# A helical minibinder against a Rhodococcus acetyltransferase domain

A tryptophan, set in a helix near an arginine and an alanine, marked the binding site on this acetyltransferase domain protein from Rhodococcus. Nearby strands and loops supplied further hydrophobic side chains and several acidic ones. All structures and outcomes here were computed predictions, with no affinity measurements behind them.

Target sequence: MLELRRTDGSDPEFRALAAALDGDLHSRYGNDQDAYTGFNELAADAVVVVAYEEGIAVGCGAFRPHDEHRVELKRMYVADTHRGRGIARAVLGALEEWARRAGFAGAVLETGVLQTEAMALYRRSGYEEVENFGPYIGMPLSVCFAKVL

Starting binder, 66 residues: SKEEELKALRRHKKILEKSLKEKAELFEKYKKAGDEEKAKEAERAMRWYKGLLEVTDEQIEEVKAQ

Each design introduced two binder substitutions into the parent sequence, meaning the best one up to that point, and was compared with it.

## The tryptophan patch and the aspartates

Design 1 combined Leu9→Gln + Val55→Asp. Leu9 had rested against target Arg6, and Val55 against target Trp98, Arg101 and Ala102. The design was far inferior by the score. Gln9 still touched Arg6, while Asp55 formed salt bridges with Arg6 and Arg101 and a hydrogen bond to Trp98. However, binder His12 and Thr56 lost their hydrogen bonds to Arg6, and burying a carboxylate may have cost more than its new partners repaid.

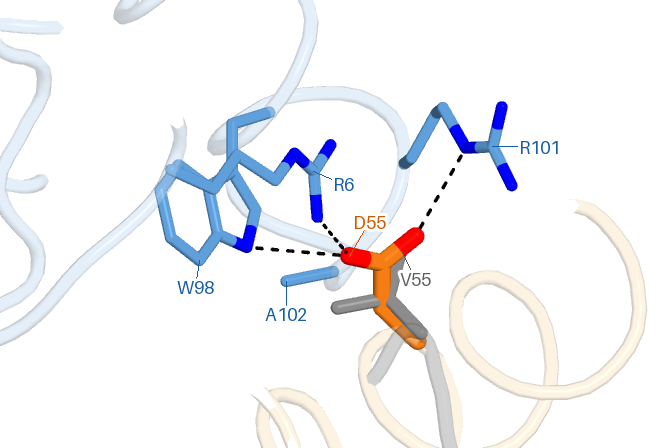
Val55→Asp beside target Arg6, Trp98, Arg101 and Ala102, with the old side chain gray, the new one orange and target residues blue. In every panel, a dashed line is a polar contact in that particular model; some don't hold up in repeat predictions, and the text doesn't count them.

In design 2, Arg11→Met + Leu16→Phe replaced an arginine that bonded to target Thr7, Asp8 and Asp11, and a leucine that grazed target Arg6 and Asp45. It proved far inferior, with no reliable placement on the target. Methionine could not supply the salt bridges, and phenylalanine may have added crowding.

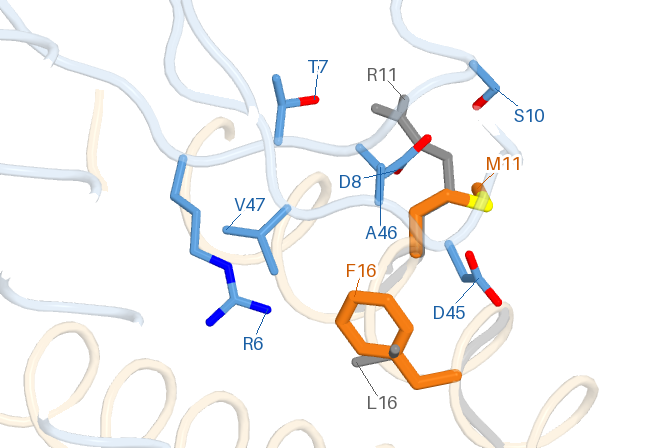
Arg11→Met + Leu16→Phe overlaid on the parent's pose, near target Arg6, Thr7, Asp8 and Asp45.

Design 3 carried Ile15→Glu + Glu62→Arg. Ile15 had lain against target Asp8, Ala44 and Asp45, and Glu62 had paired with target Arg101. By the score it was far inferior, and its binding mode was uncertain. Both substitutions put like charges together, making repulsion a plausible cause.

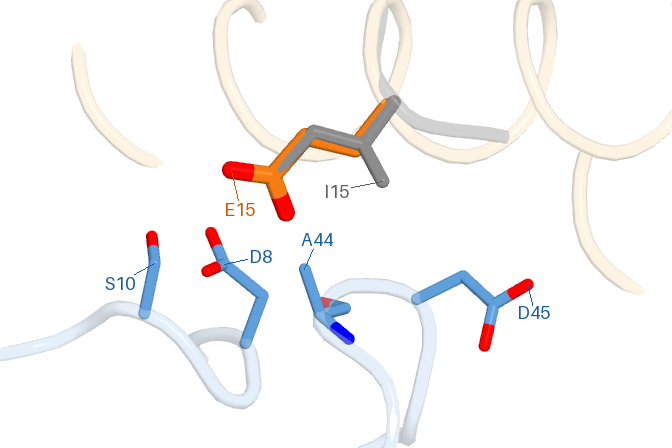
Ile15→Glu overlaid on the parent's pose, near target Asp8, Ala44 and Asp45.

## The rim and the Asp45 loop

Ser1→Glu + Arg44→Glu made up design 4. Ser1 had only brushed target Glu3, while Arg44 had leaned on target Glu68. The result was far inferior. Glu1 formed a salt bridge with target Arg5, but binder Glu4 lost its own, and Glu44 sat close to Glu68, where it was probably repelled.

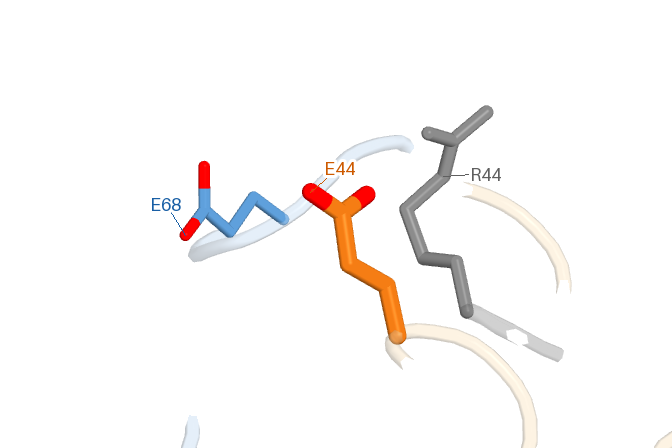
Arg44→Glu beside target Glu68.

Design 5, Tyr49→Met + Glu58→Tyr, altered a tyrosine hydrogen-bonded to target Asp45 and a glutamate paired with target Arg101. It was far inferior by the score and yielded no dependable complex. Methionine lacks the donor and tyrosine the charge, so either loss could have mattered.

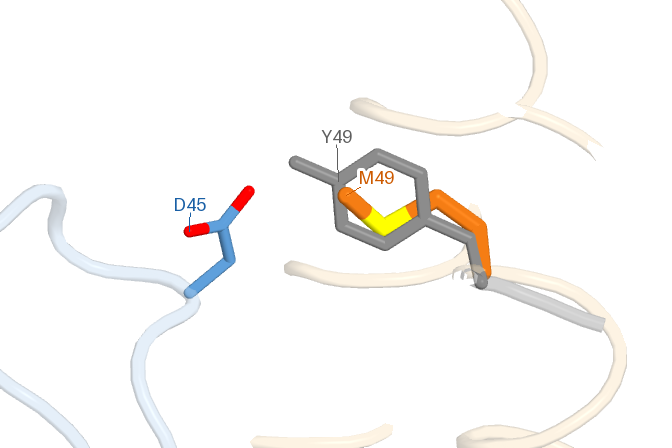
Tyr49→Met overlaid on the parent's pose, beside target Asp45.

Design 6 introduced Ser19→Asn + Val55→Ala. Ser19 had hydrogen-bonded to target Asp45, and Val55 had covered the target's Trp98 patch. This pair was far inferior, and its position on the target was unresolved. Alanine may have underfilled the patch, or the longer asparagine may have fitted poorly.

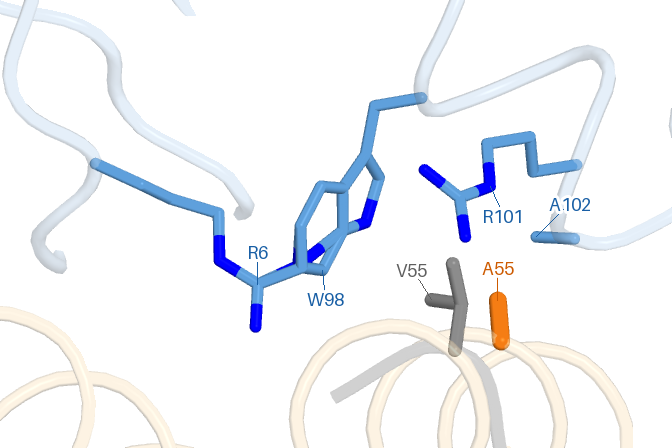
Val55→Ala beside target Arg6, Trp98, Arg101 and Ala102.

In design 7, Leu16→His + Val55→Ala paired the same truncation with replacement of the leucine at the fringe of target Arg6 and Asp45. The score placed it far below the parent sequence, again without a trustworthy pose. The shared alanine suggested a need for nonpolar bulk at position 55, although it was never tested alone.

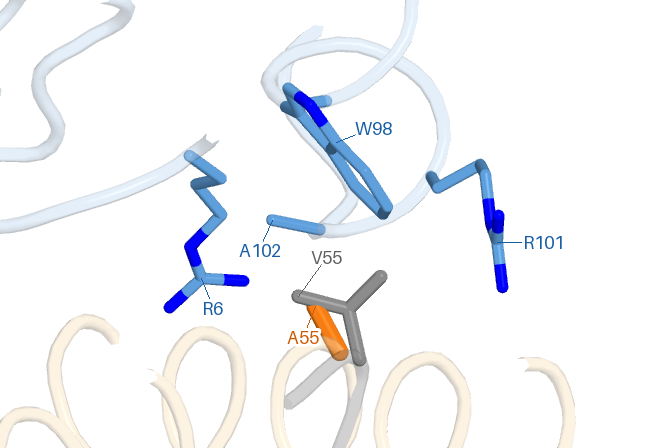
Val55→Ala overlaid on the parent's pose, near target Trp98, Arg101 and Ala102.

Design 8, Tyr49→His + Thr56→Val, changed residues hydrogen-bonded to target Asp45 and Arg6, respectively. It was about level with the parent sequence, which was retained. His49 preserved the bond to Asp45, whereas Val56 only skimmed target Trp98. Binder Thr56 and His12 no longer bonded to Arg6, but a new salt bridge to it from binder Glu5 may have compensated.

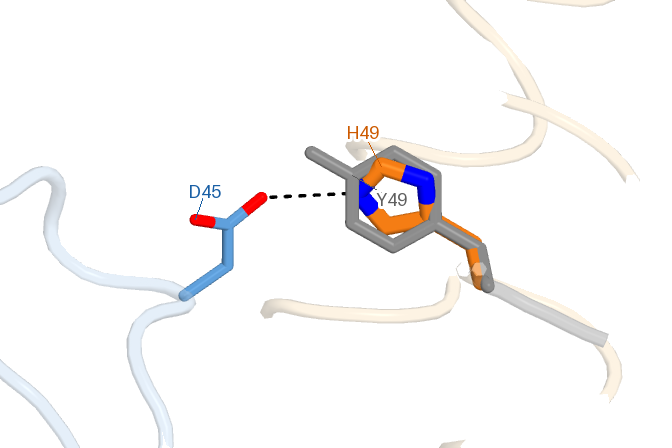
Tyr49→His beside target Asp45.

Ile15→Trp + Thr56→Ser, in design 9, replaced the isoleucine against target Asp8, Ala44 and Asp45 and the threonine against target Arg6. The design was far inferior and could not be placed with confidence. Because the previous design had tolerated a change at position 56, the bulky indole was the likelier cause.

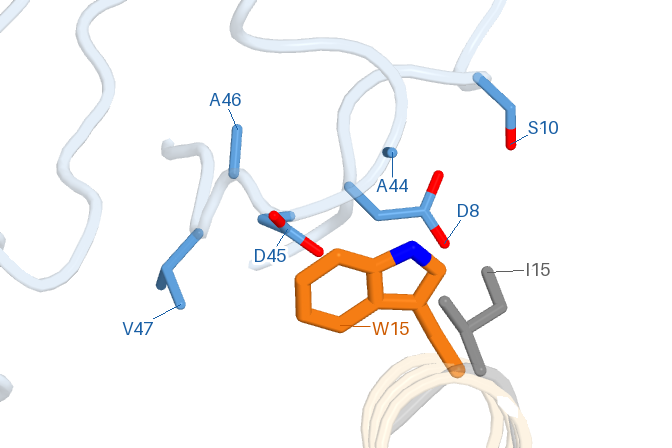
Ile15→Trp near target Asp8, Ala44, Asp45 and Val47.

Design 10 contained Tyr49→Leu + Glu58→Asp, at the contacts with target Asp45 and Arg101. It too was far inferior by the score, with no credible bound arrangement. Leucine, like methionine and unlike histidine, offered Asp45 no hydrogen bond, though the shorter aspartate may also have fallen short of Arg101.

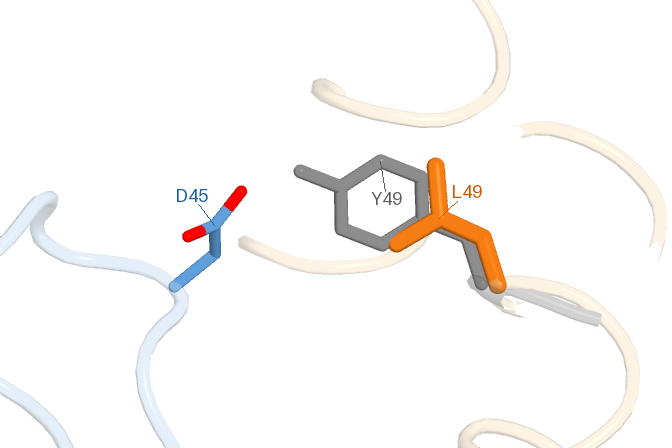
Tyr49→Leu overlaid on the parent's pose, beside target Asp45.

## Nonpolar contacts and the Glu68 edge

Design 11 combined Ile15→Val + Gln59→Phe. Ile15 had touched target Asp8, Ala44 and Asp45, and Gln59 only target Trp98. It was superior by the score and became the parent sequence. Val15 kept Ala44 and Asp45, while Phe59 spanned target Arg6, Trp98 and Arg101. An aromatic ring suits an indole flanked by arginines and may explain the gain, although the valine's share was unknown.

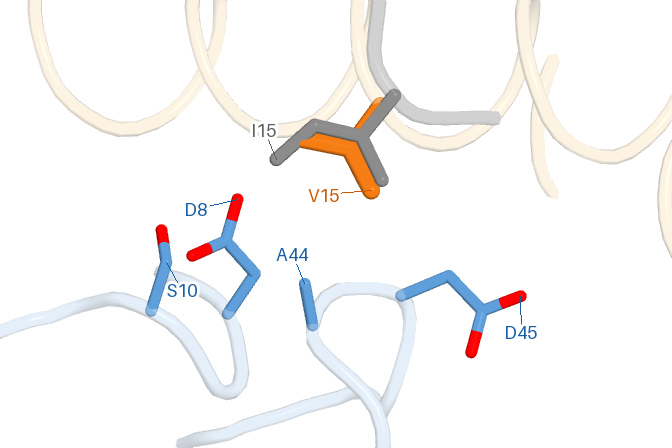
Ile15→Val near target Asp8, Ser10, Ala44 and Asp45.

In design 12, Ser19→Lys + Arg44→His replaced the serine bonded to target Asp45 and the arginine against target Glu68. The outcome was inferior. His44 gained a hydrogen bond to Glu68, but Lys19 touched Asp45 without bonding to it, and binder Arg11 lost its salt bridge to target Asp11. These losses may have outweighed the gains.

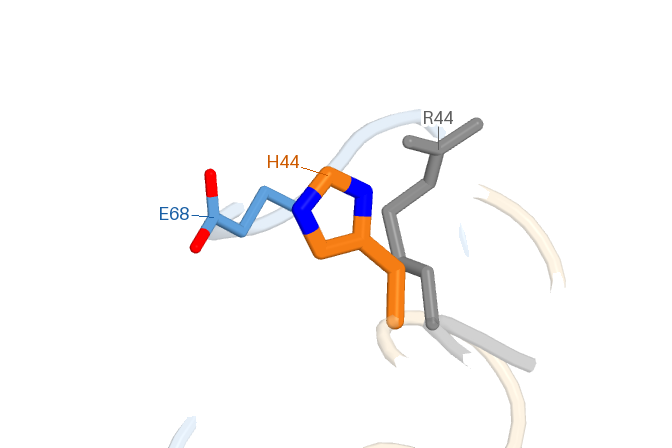
Arg44→His beside target Glu68.

Design 13 carried Ala8→Asn + Arg47→Leu. In this parent sequence, Ala8 contacted target Arg5 and Thr7, and Arg47 formed a salt bridge with target Glu68. The score rated the design inferior. Asn8 kept only Thr7 and Leu47 had no lasting target contact, so the missing charge pair was a plausible contributor.

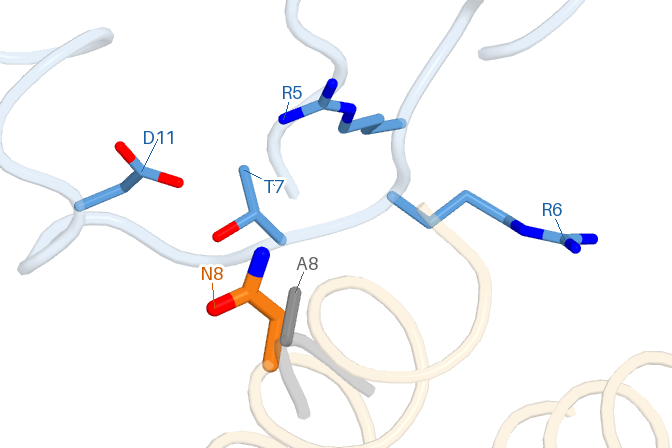
Ala8→Asn near target Arg5, Arg6, Thr7 and Asp11.

Design 14, Ser1→Arg + Leu52→Val, changed a residue with a backbone hydrogen bond to target Glu3 and a leucine nestled among target Val47, Phe63 and Ala102. It was far inferior. Arg1 paired with Glu3, but Val52 reached only Val47, and binder Trp48 lost its contacts with target Asp67. The shorter side chain probably left the hydrophobic center underfilled.

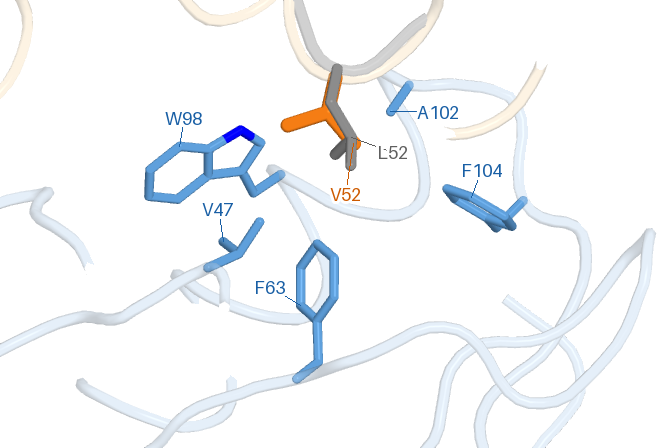
Leu52→Val among target Val47, Phe63, Trp98, Ala102 and Phe104.

Arg47→Tyr + Tyr49→His formed design 15, altering the partners of target Glu68 and Asp45. This combination was inferior by the score. His49 kept the Asp45 hydrogen bond, while Tyr47 made no stable contact. Since histidine had been tolerated in an earlier background, the lost salt bridge was the likelier cause.

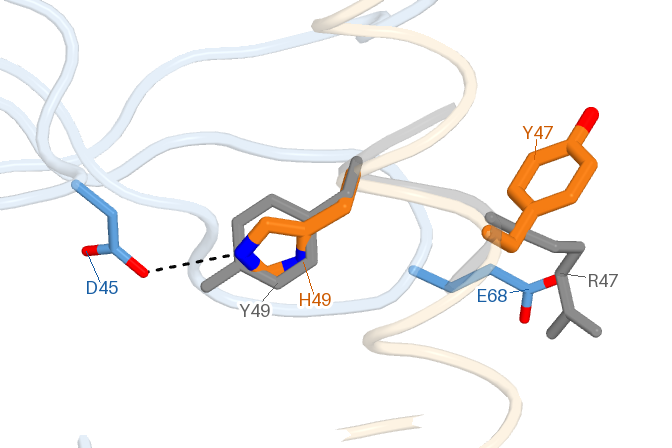
Arg47→Tyr + Tyr49→His beside target Glu68 and Asp45.

## The flanks of the binder's helices

Design 16 introduced Arg44→Ile + Glu54→Arg. Arg44 had lain against target Glu68, whereas Glu54 had no persistent target partner. The design was superior and was carried forward. Ile44 maintained the Glu68 contact, so a positive charge there seemed unnecessary. Arg54 hydrogen-bonded to the backbone of target Arg101, and binder Leu52 reached target Phe104; any of these changes could have helped.

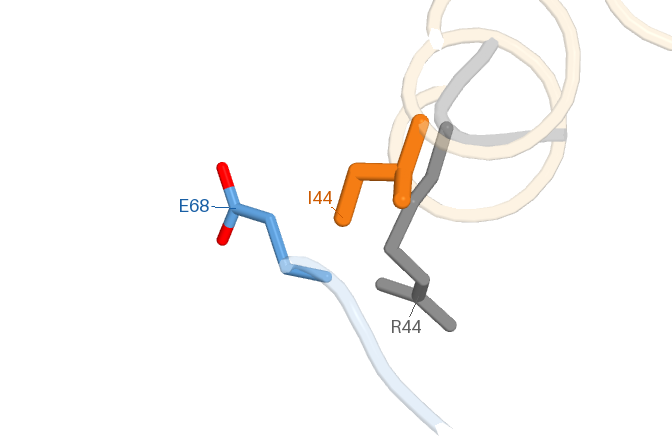
Arg44→Ile beside target Glu68.

Design 17 added Val15→Leu + Gly51→Asn. Val15 had contacted target Ala44 and Asp45, and Gly51 had scarcely reached target Ala102. Superior by the score, it became the parent sequence. Leu15 regained target Asp8, Asn51 lay against Ala102 and hydrogen-bonded to its backbone, and binder His12 bonded to the Asp45 backbone. Both larger side chains probably filled spare space.

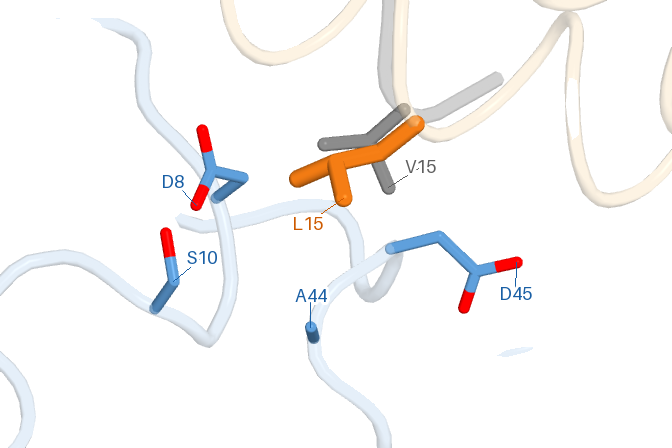
Val15→Leu near target Asp8, Ser10, Ala44 and Asp45.

In design 18, Leu15→Lys + Arg47→Tyr replaced the leucine against target Asp8, Ala44 and Asp45 and the arginine paired with target Glu68. It was inferior. Lys15 touched the same residues but formed no salt bridge, Tyr47 found no regular partner, and binder His12 lost Asp45. Removal of Arg47 again coincided with a decline, though the lysine may have shared responsibility.

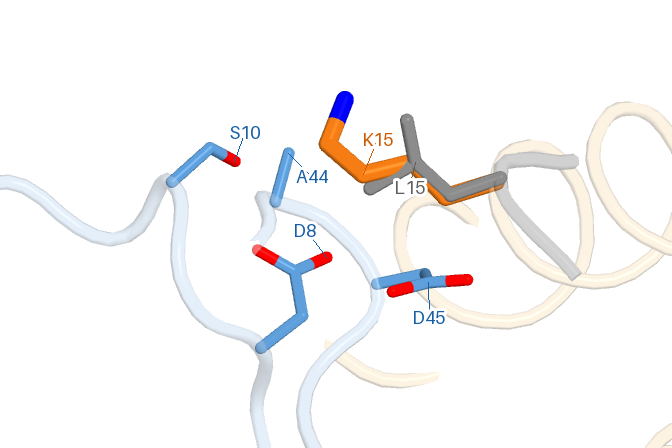
Leu15→Lys near target Asp8, Ser10, Ala44 and Asp45.

Design 19, Glu4→Arg + Arg54→Ile, changed the salt-bridge partner of target Arg5 and the residue bonded to the backbone of target Arg101. The score was essentially unchanged, and the parent sequence stood. Arg4 lay near the like-charged Arg5 but paired with target Glu13, while Ile54 made no consistent contact. Neither original interaction appeared essential, although opposing effects may have canceled.

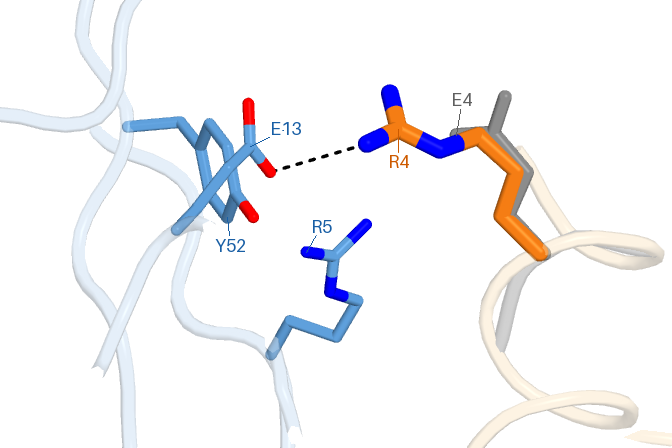
Glu4→Arg near target Arg5, Glu13 and Tyr52.

## The assembled interface

Design 17 was the best overall and was far superior to the start by the score, with a confidently predicted interface. It carried Ile15→Leu + Arg44→Ile + Gly51→Asn + Glu54→Arg + Gln59→Phe.

Final sequence: SKEEELKALRRHKKLLEKSLKEKAELFEKYKKAGDEEKAKEAEIAMRWYKNLLRVTDEFIEEVKAQ

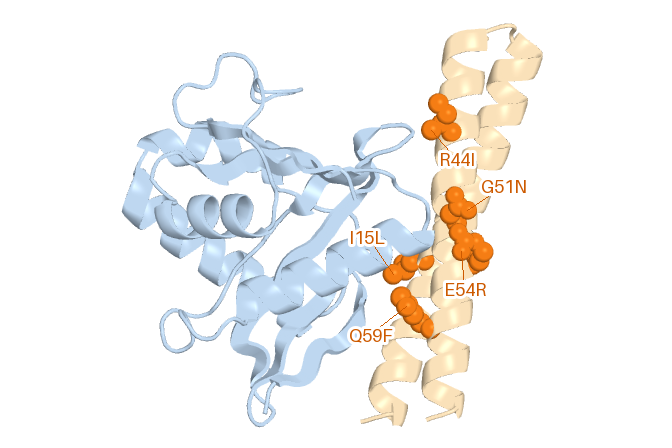
The final complex, with the target pale blue, the binder pale orange and side chains that differ from the start as orange spheres.

## What the target wanted

Because substitutions came in pairs, preferences at single positions remained inferences. The predictions favored a well-filled nonpolar center, with binder Leu52 against target Phe63, Val55 against Arg101 and Ala102, and Phe59 across Arg6, Trp98 and Arg101. Binder Trp48, against target Pro65, Asp67 and Phe104, and His12, against Asp8, Asp45, Val47 and Trp98, were central but never varied.

Around this center, the predictions favored a medium aliphatic side chain at binder position 15 and hydrogen-bond donors for target Asp45, namely Ser19 and tyrosine or histidine at 49. They also favored complementary charges: binder Arg11 for target Asp8 and Asp11, Arg47 for Glu68, and Glu58 and Glu62 for Arg101. Binder Asn51 added a bond to the target backbone and Ile44 suited the Glu68 edge, while positions 4, 54 and 56 appeared more permissive.

The predictions disfavored shrinking binder positions 52 or 55, charge at 15 or 55, tryptophan at 15, an acid at 44, a nonpolar residue at 49 and loss of Arg47. New salt bridges did not rescue designs that also disturbed the nonpolar center.